# Designing a nanobody against a bacterial DUF4258 protein

The target is a bacterial DUF4258 domain-containing protein.

Target sequence: MLEPPGLRFIRAHVRAKRYRLTTHATTVRLERSITIPALERALLTGEIIERYPHDRPYPSCLVFGWLASGDPLHVVCSRGNIEPALRIVTLYEPEDALWGSDYKTRKVRK

Starting nanobody, numbered sequentially along the chain: EVQLVESGGGLVQPGGSLRLSCTTSTSYSSIYFMGWYRQAPGKQRELVASILDDGNTNYADSMKGRFTISRDNARNTVFLEMNNLTTEDTAVYYCNALFLHRGDTKGDYWGQGTQVTVSS

In silico complex, binder last:
Amino acid sequence: MLEPPGLRFIRAHVRAKRYRLTTHATTVRLERSITIPALERALLTGEIIERYPHDRPYPSCLVFGWLASGDPLHVVCSRGNIEPALRIVTLYEPEDALWGSDYKTRKVRK
Amino acid sequence: EVQLVESGGGLVQPGGSLRLSCTTSTSYSSIYFMGWYRQAPGKQRELVASILDDGNTNYADSMKGRFTISRDNARNTVFLEMNNLTTEDTAVYYCNALFLHRGDTKGDYWGQGTQVTVSS
């Protein structure tokens, strides 16, 4: 059973360029005009705020980081058993409706 | 709403072959994962084979190289080619698809199932 990716794993794979974006993540990245260096900077300086050990098809985690604009970025990363083992599943700017002002805490259900 | 439609199940003799198909409905976001699961009477549903959006495949260990998953992206269809079937392969086979939506929302959709029966 694979474990969710940790920060050490994520950062090593990002530095080595040993990762892949899903088709969806690529589409979102391009639509938001997020460069690969900007995505990588967010991953290299960000922090894991949630872990999903039972996610399908592979365990995953949520990384919170910052864009150069000062905007927050959430990146879902998975750890698989096929190279490249690190995958960027999706990315998005956290919505105020769902996330607290720290961008790390989910809002309580109303 | 995304709908998944399976076809290709049926009755086959041991040693035989079947090809299952699963087609998704139109007007949806990117498919991340498509897979085949099966459930025999009294058993838990188990993964048989899956394919990711980049074409990478995964197979359950018990497959022993008898099953092949493939995908026709233009027709939003996934196939499961099953060879050298045994009675232990008798089960309802279900198609599953995971769709990635904007934000952290995922769609997790299942077909109705198609019966595969391997019997003399």

All structures and binding effects described here are computed predictions, and none has been measured.

## Step 1: Y32S/L52Y/T57E/L98Y

Y32S/L52Y/T57E/L98Y is predicted to weaken binding greatly relative to the starting design, our initial reference. The binder's Tyr32 normally rests against target Thr22, Pro57 and Val89, a surface serine is probably too small to cover. Binder Leu98 lies along target Arg56, while its Leu52 and Thr57 only graze the target. The variant has no reliable pose, so its contacts cannot be read.

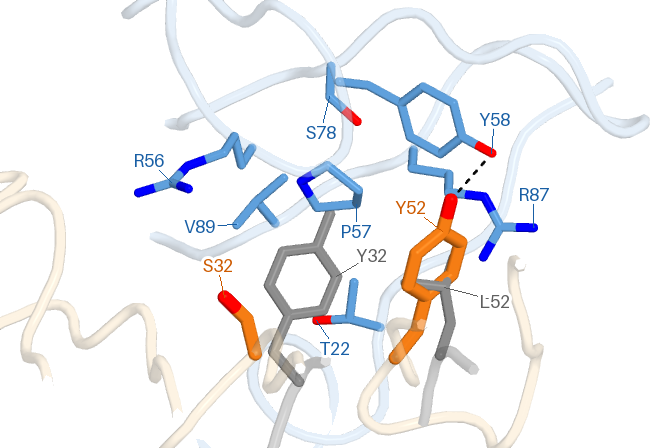
L52Y and Y32S near target Thr22, Pro57, Tyr58 and Val89, with old side chains gray, new ones orange and target residues blue. Only one of the repeated predictions is pictured each time, with dashes for its possible hydrogen bonds; a bond that most other predictions lack is treated as absent in the text.

## Step 2: F33Y/N56D/D104P/G107D

F33Y/N56D/D104P/G107D is predicted to strengthen binding and becomes the reference. In CDR2, Asp56 keeps asparagine's contact with target Ile82, and adds a salt bridge to Arg87 and hydrogen bonds to Tyr58 and the Asn81 backbone. In CDR3, Pro104 gives up a salt bridge to target Arg106 but nestles against Tyr52 as well as Tyr92.

The binder's Tyr33 still meets target Pro57, and its Asp107 makes no lasting contact. Acid beside arginine and proline against aromatic rings are both plausible gains, though neither is tested alone.

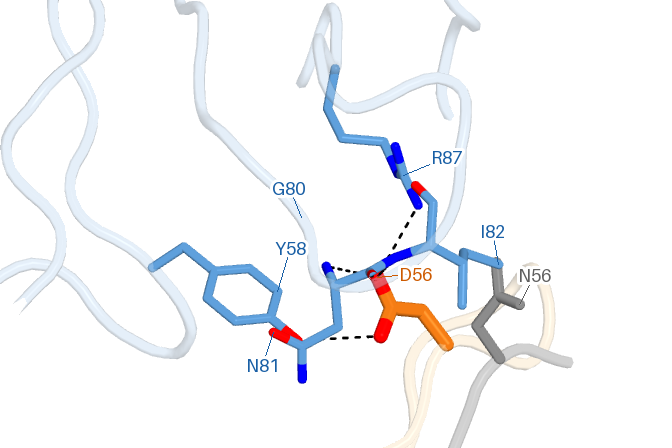
N56D with target Tyr58, Asn81, Ile82 and Arg87.

## Step 3: D56N/T57I/L100T/P104D

The combination D56N/T57I/L100T/P104D is predicted to be severely damaging, and no dependable pose emerges. It reverses the changes at binder positions 56 and 104, removing the charge that paired with target Arg87 and the ring beside Tyr52. It also shortens the binder's Leu100, which spanned target Thr22, His24 and Val89. Isoleucine at binder position 57 could in principle keep the backbone hydrogen bond to target Asn81.

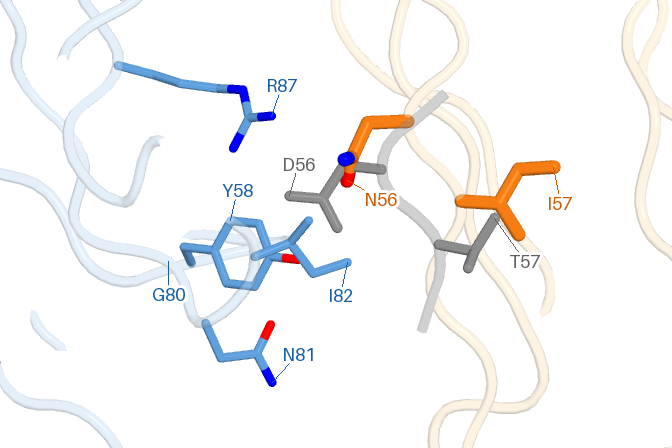
D56N and T57I near target Tyr58, Asn81, Ile82 and Arg87.

## Step 4: Y32I/Y33R/D56S/K106L

With Y32I/Y33R/D56S/K106L, binding is predicted to weaken sharply. The binder loses the aromatic rings that flank target Pro57, along with the charges that pair its Asp56 with target Arg87 and its Lys106 with target Asp55. No trustworthy pose remains to show which loss matters most.

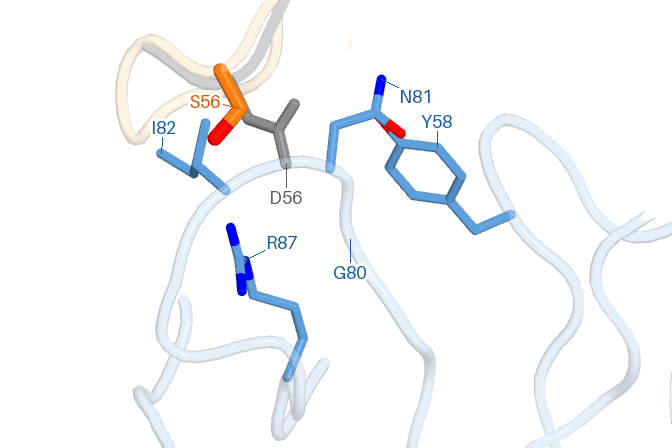
D56S, overlaid on the reference pose, near target Tyr58, Asn81, Ile82 and Arg87.

## Step 5: Y33E/D56N/P104V/K106L

Y33E/D56N/P104V/K106L is predicted to be highly damaging. Again the binder gives up the charges facing target Arg87 and Asp55. Glutamate is probably a poor substitute for a ring against the target's nonpolar Pro57, and valine may fit its Tyr52 and Tyr92 less well than proline. These remain guesses, since the variant cannot be placed with confidence.

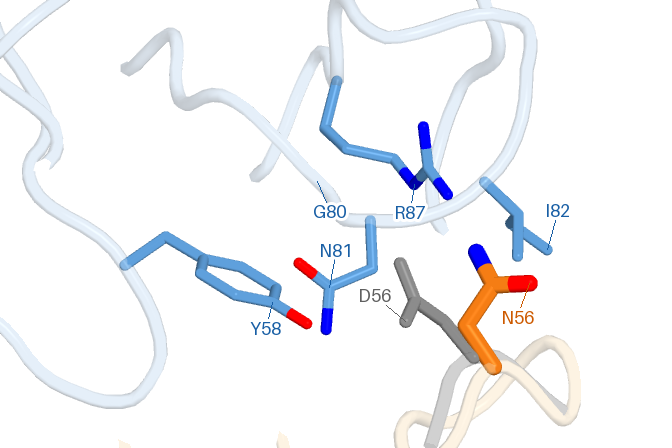
D56N, superimposed on the reference pose, near target Tyr58, Asn81, Ile82 and Arg87.

## Step 6: D53M/G103A

The pair D53M/G103A is predicted to weaken binding substantially. The binder's Asp53 hydrogen-bonds to the backbone of target Thr23, whereas methionine finds no stable partner. Nearby, binder Leu52 and Asp56 lose hold of target Tyr58. Binder Ala103 does meet target Tyr92 more fully than glycine did, so the loosened CDR2 looks the likelier cause, though losing glycine's flexibility could also matter.

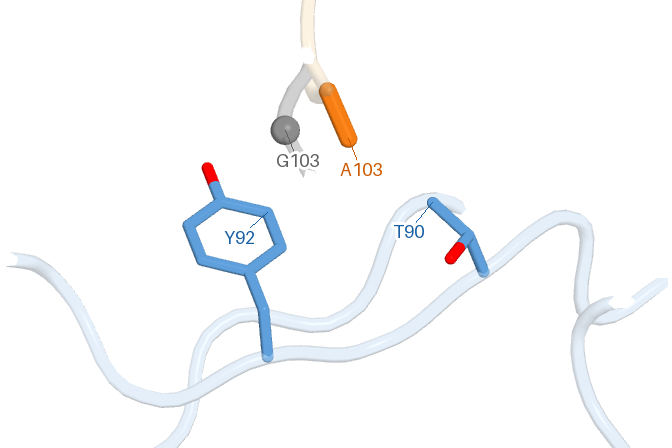
G103A beside target Thr90 and Tyr92.

## Step 7: L52Y/L98R

L52Y/L98R is predicted to be strongly damaging, and the nanobody shifts on the target. Its new Tyr52 keeps target Pro57 but trades Tyr58 for Arg87. Its Arg98 gains a salt bridge to target Asp55 and a hydrogen bond to the Arg56 backbone, yet brings a positive charge close to that same arginine. Binder Tyr32 also leaves target Thr22 and Pro57. Repulsion and extra bulk may both disturb the fit.

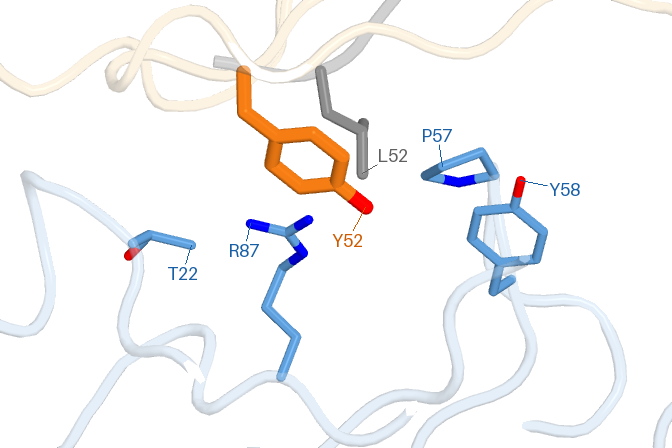
L52Y among target Thr22, Pro57, Tyr58 and Arg87.

## Step 8: Y33I/L52M/R102P/P104L

Binding is predicted to weaken drastically with Y33I/L52M/R102P/P104L, which yields no credible pose. The binder's Arg102 had reached a target helix, touching Val28 and pairing with Glu31 despite the nearby Arg32. Proline offers neither that reach nor that charge. The other substitutions reshape side chains facing target Pro57, Tyr58, Tyr52 and Tyr92, so the cause is unresolved.

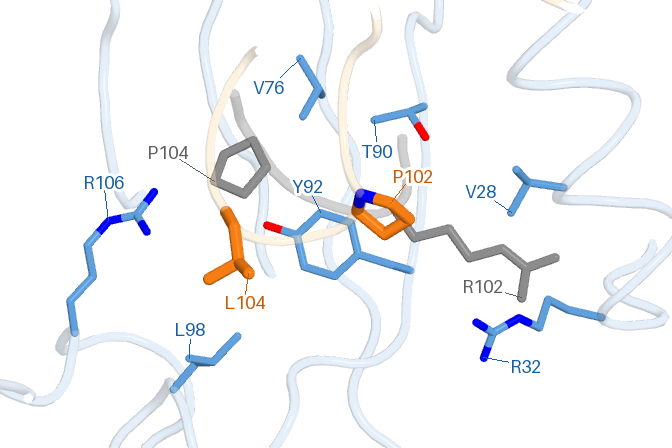
R102P and P104L near target Val28, Arg32, Tyr92 and Arg106.

## Step 9: Y32N/T57L/N96W/R102V

Y32N/T57L/N96W/R102V is predicted to be very damaging, and the pose moves. The binder's Asn32 merely brushes target His24, its Leu57 lacks the backbone bond to target Asn81, and its Val102 loses target Val28 and Glu31. Binder Trp96 replaces a hydrogen bond to target Arg56 with packing against Arg56 and Pro57. That added surface apparently cannot offset the losses.

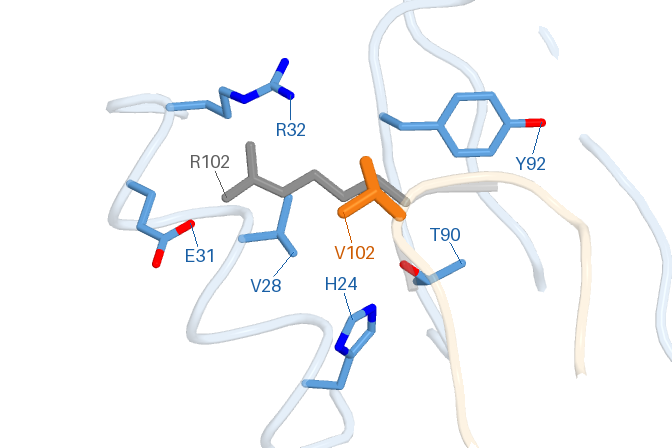
R102V near target His24, Val28, Glu31 and Arg32.

## Step 10: I31L/N58D

I31L/N58D is predicted to be advantageous and is carried forward as the new reference. The contacts do not readily explain why, as neither new side chain steadily touches the target. Elsewhere, binder Lys106 gains a hydrogen bond to the target's Arg56 backbone, and binder Tyr32 exchanges target Val89 for Arg87. Binder Leu52 and Asp56 ease away from target Tyr58, with Asp56 now pairing with both Arg20 and Arg87. The effect may be indirect, through loop shape or overall charge.

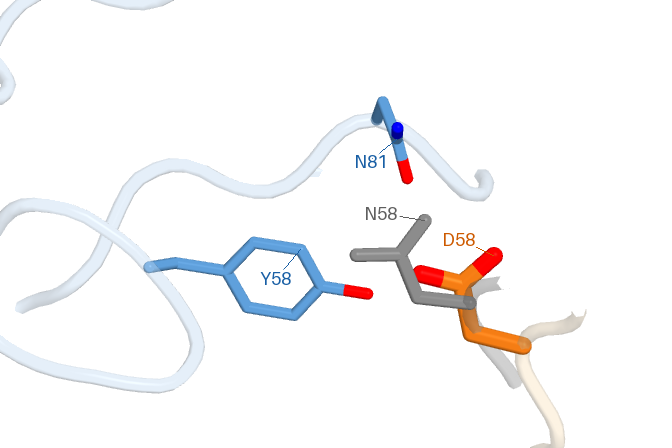
N58D near target Tyr58 and Asn81.

## Step 11: Y32M/Y33F/L52Q/L100K

Y32M/Y33F/L52Q/L100K is predicted to weaken binding by a wide margin, leaving the pose undetermined. Binder Phe33 was present in the starting design, and Leu52 only skims the target, so suspicion falls on the other substitutions. Methionine removes the ring against target Thr22, Pro57 and Arg87, while lysine brings charge to the uncharged patch around target Val89.

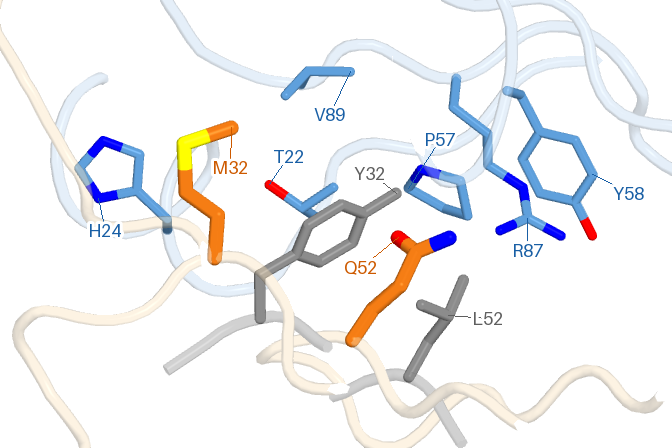
Y32M and L52Q near target Thr22, Pro57, Tyr58 and Arg87.

## Step 12: S30H/L52F/L100M/H101I

The set S30H/L52F/L100M/H101I is predicted to be heavily damaging. Binder Phe52 gains packing with target Pro57, Tyr58, Ile82 and Arg87, while binder His30 makes no lasting contact. In CDR3, Met100 trades target Thr22 for Thr90, and Ile101 loses histidine's backbone hydrogen bonds to target His24 and Thr90. A side chain can affect such bonds by changing how its loop sits, which may be happening here.

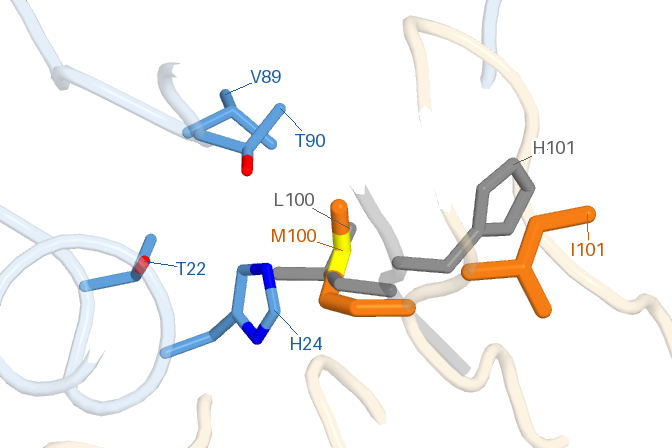
L100M and H101I near target Thr22, His24, Val89 and Thr90.

## Step 13: D56F/G103M/P104L/K106D

For D56F/G103M/P104L/K106D, binding is predicted to weaken considerably. Binder Phe56 lies against target Ile82 and Arg87 but cannot form aspartate's salt bridges. Binder Asp106 loses lysine's links to target Asp55 and Arg56. The binder's Met103 reaches target Tyr92, Trp99 and Arg106, while its Leu104 keeps Tyr52 but swaps Tyr92 for Arg106. Extra nonpolar contact seems a poor exchange for matched charges.

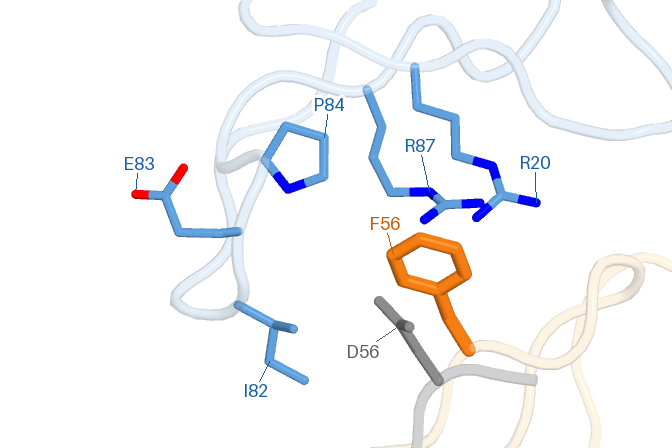
D56F near target Arg20, Ile82 and Arg87.

## Step 14: L98G/L100S

L98G/L100S is predicted to be deeply damaging. Binder Gly98 has no side chain to lay along target Arg56, and binder Ser100 retains target His24 but not Thr22 or Val89. Hydrogen bonds from binder Asn96 to target Arg56 and from binder His101 to target Thr90 also disappear. The leucines probably both fill space and position their neighbors.

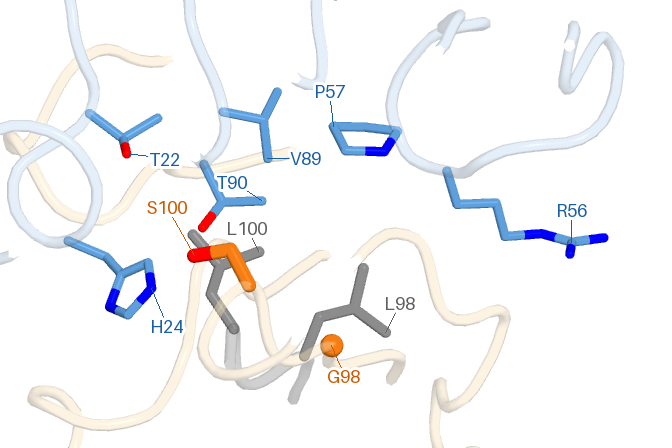
L100S and L98G near target Thr22, His24, Arg56 and Val89.

## Step 15: D54L/N96Q/L98F/L100I

D54L/N96Q/L98F/L100I is predicted to weaken binding markedly. Binder Leu54 forfeits the salt bridges to target Arg20 and Arg87, and the longer Gln96 loses the hydrogen bond to target Arg56. Packing survives, with binder Phe98 covering target Arg56 and Pro57 and binder Ile100 keeping leucine's partners. However, binder His101 loses its backbone bonds, so missing polar contacts are a plausible explanation.

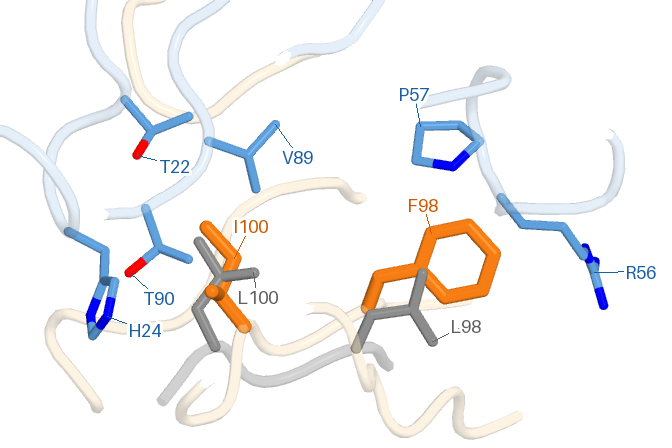
L100I and L98F near target Thr22, His24, Arg56, Pro57 and Val89.

## Step 16: D53P/D54L/T57S/P104S

Introducing D53P/D54L/T57S/P104S is predicted to be severely damaging, with no reliable pose. CDR2 loses the acidic side chains that engage target Thr23, Arg20 and Arg87, and CDR3 loses the proline against target Tyr52 and Tyr92. Binder Thr57 only grazed target Ile82, making its replacement a less likely cause.

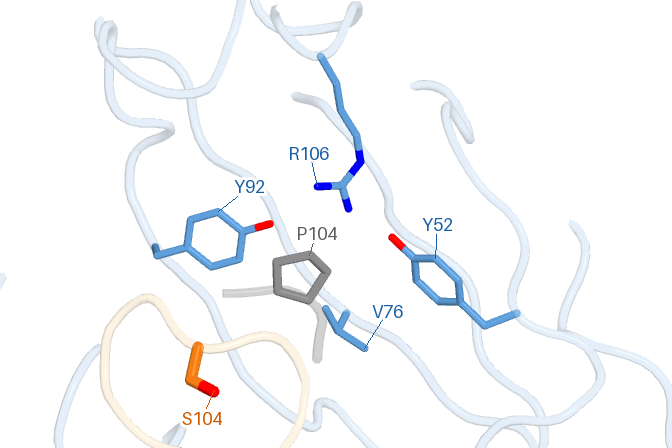
P104S, placed on the reference pose, near target Tyr52, Val76, Tyr92 and Arg106.

## Step 17: L98Y/P104L

L98Y/P104L is predicted to weaken binding greatly. Binder Tyr98 stays against target Arg56 and adds a hydrogen bond to Asp55, but binder Leu104 keeps no stable contact where proline met target Tyr52 and Tyr92. Binder Leu100 also slips off target Thr22. Proline's compact, rigid ring may help hold CDR3 in place, although the tyrosine could share the blame.

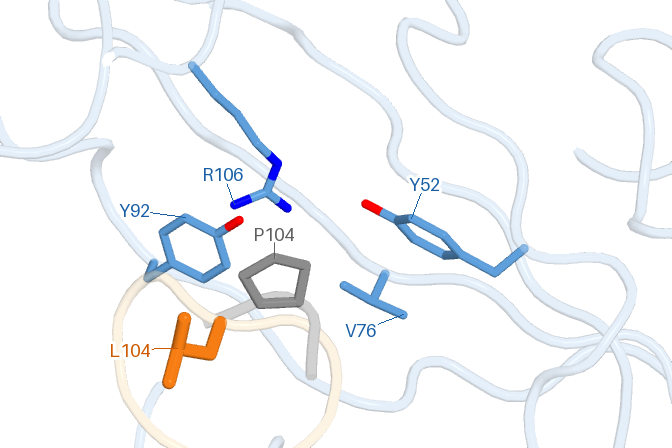
P104L near target Tyr52, Val76, Tyr92 and Arg106.

## The resulting design

The best design is the reference from step 10, carrying I31L/F33Y/N56D/N58D/D104P/G107D. It is predicted to bind far more strongly than the starting nanobody, and its interface is modelled with confidence.

Final sequence: EVQLVESGGGLVQPGGSLRLSCTTSTSYSSLYYMGWYRQAPGKQRELVASILDDGDTDYADSMKGRFTISRDNARNTVFLEMNNLTTEDTAVYYCNALFLHRGPTKDDYWGQGTQVTVSS

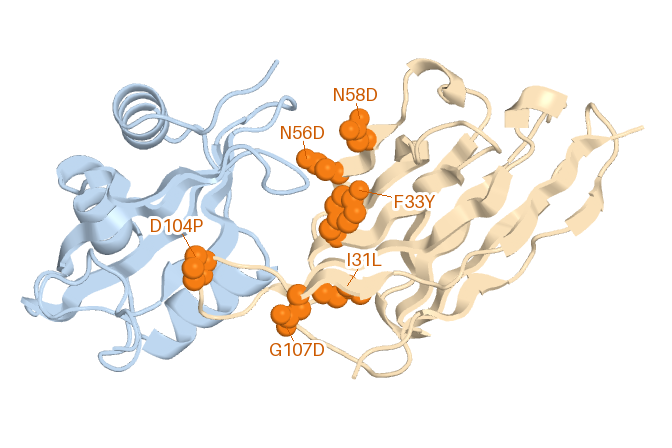
The final complex, with the target pale blue, the binder pale orange and side chains that differ from the start shown as orange spheres.

## What this target wants

Because substitutions always came in groups, these preferences are inferred from patterns. The predictions favor an acidic CDR2, with binder Asp54 and Asp56 facing target Arg20 and Arg87, and binder Asp53 hydrogen-bonding to target Thr23. In CDR1, they favor aromatic rings at positions 32 and 33 against target Pro57.

In CDR3, they favor leucine at 98 along target Arg56, leucine at 100 over target Thr22, His24 and Val89, and proline at 104 against target Tyr52 and Tyr92. Polar contacts complete the fit: binder His101 bonds through its backbone to target His24 and Thr90, binder Arg102 pairs with target Glu31, binder Lys106 pairs with target Asp55, and binder Asn96 and Asp108 hold target Arg56.

The predictions argue against removing these matched charges, shrinking the binder's Tyr32 or CDR3 leucines, or placing positive charge beside target Arg56. Larger side chains at binder positions 52, 98 and 103 often add contacts, but appear only in designs predicted to bind much more weakly.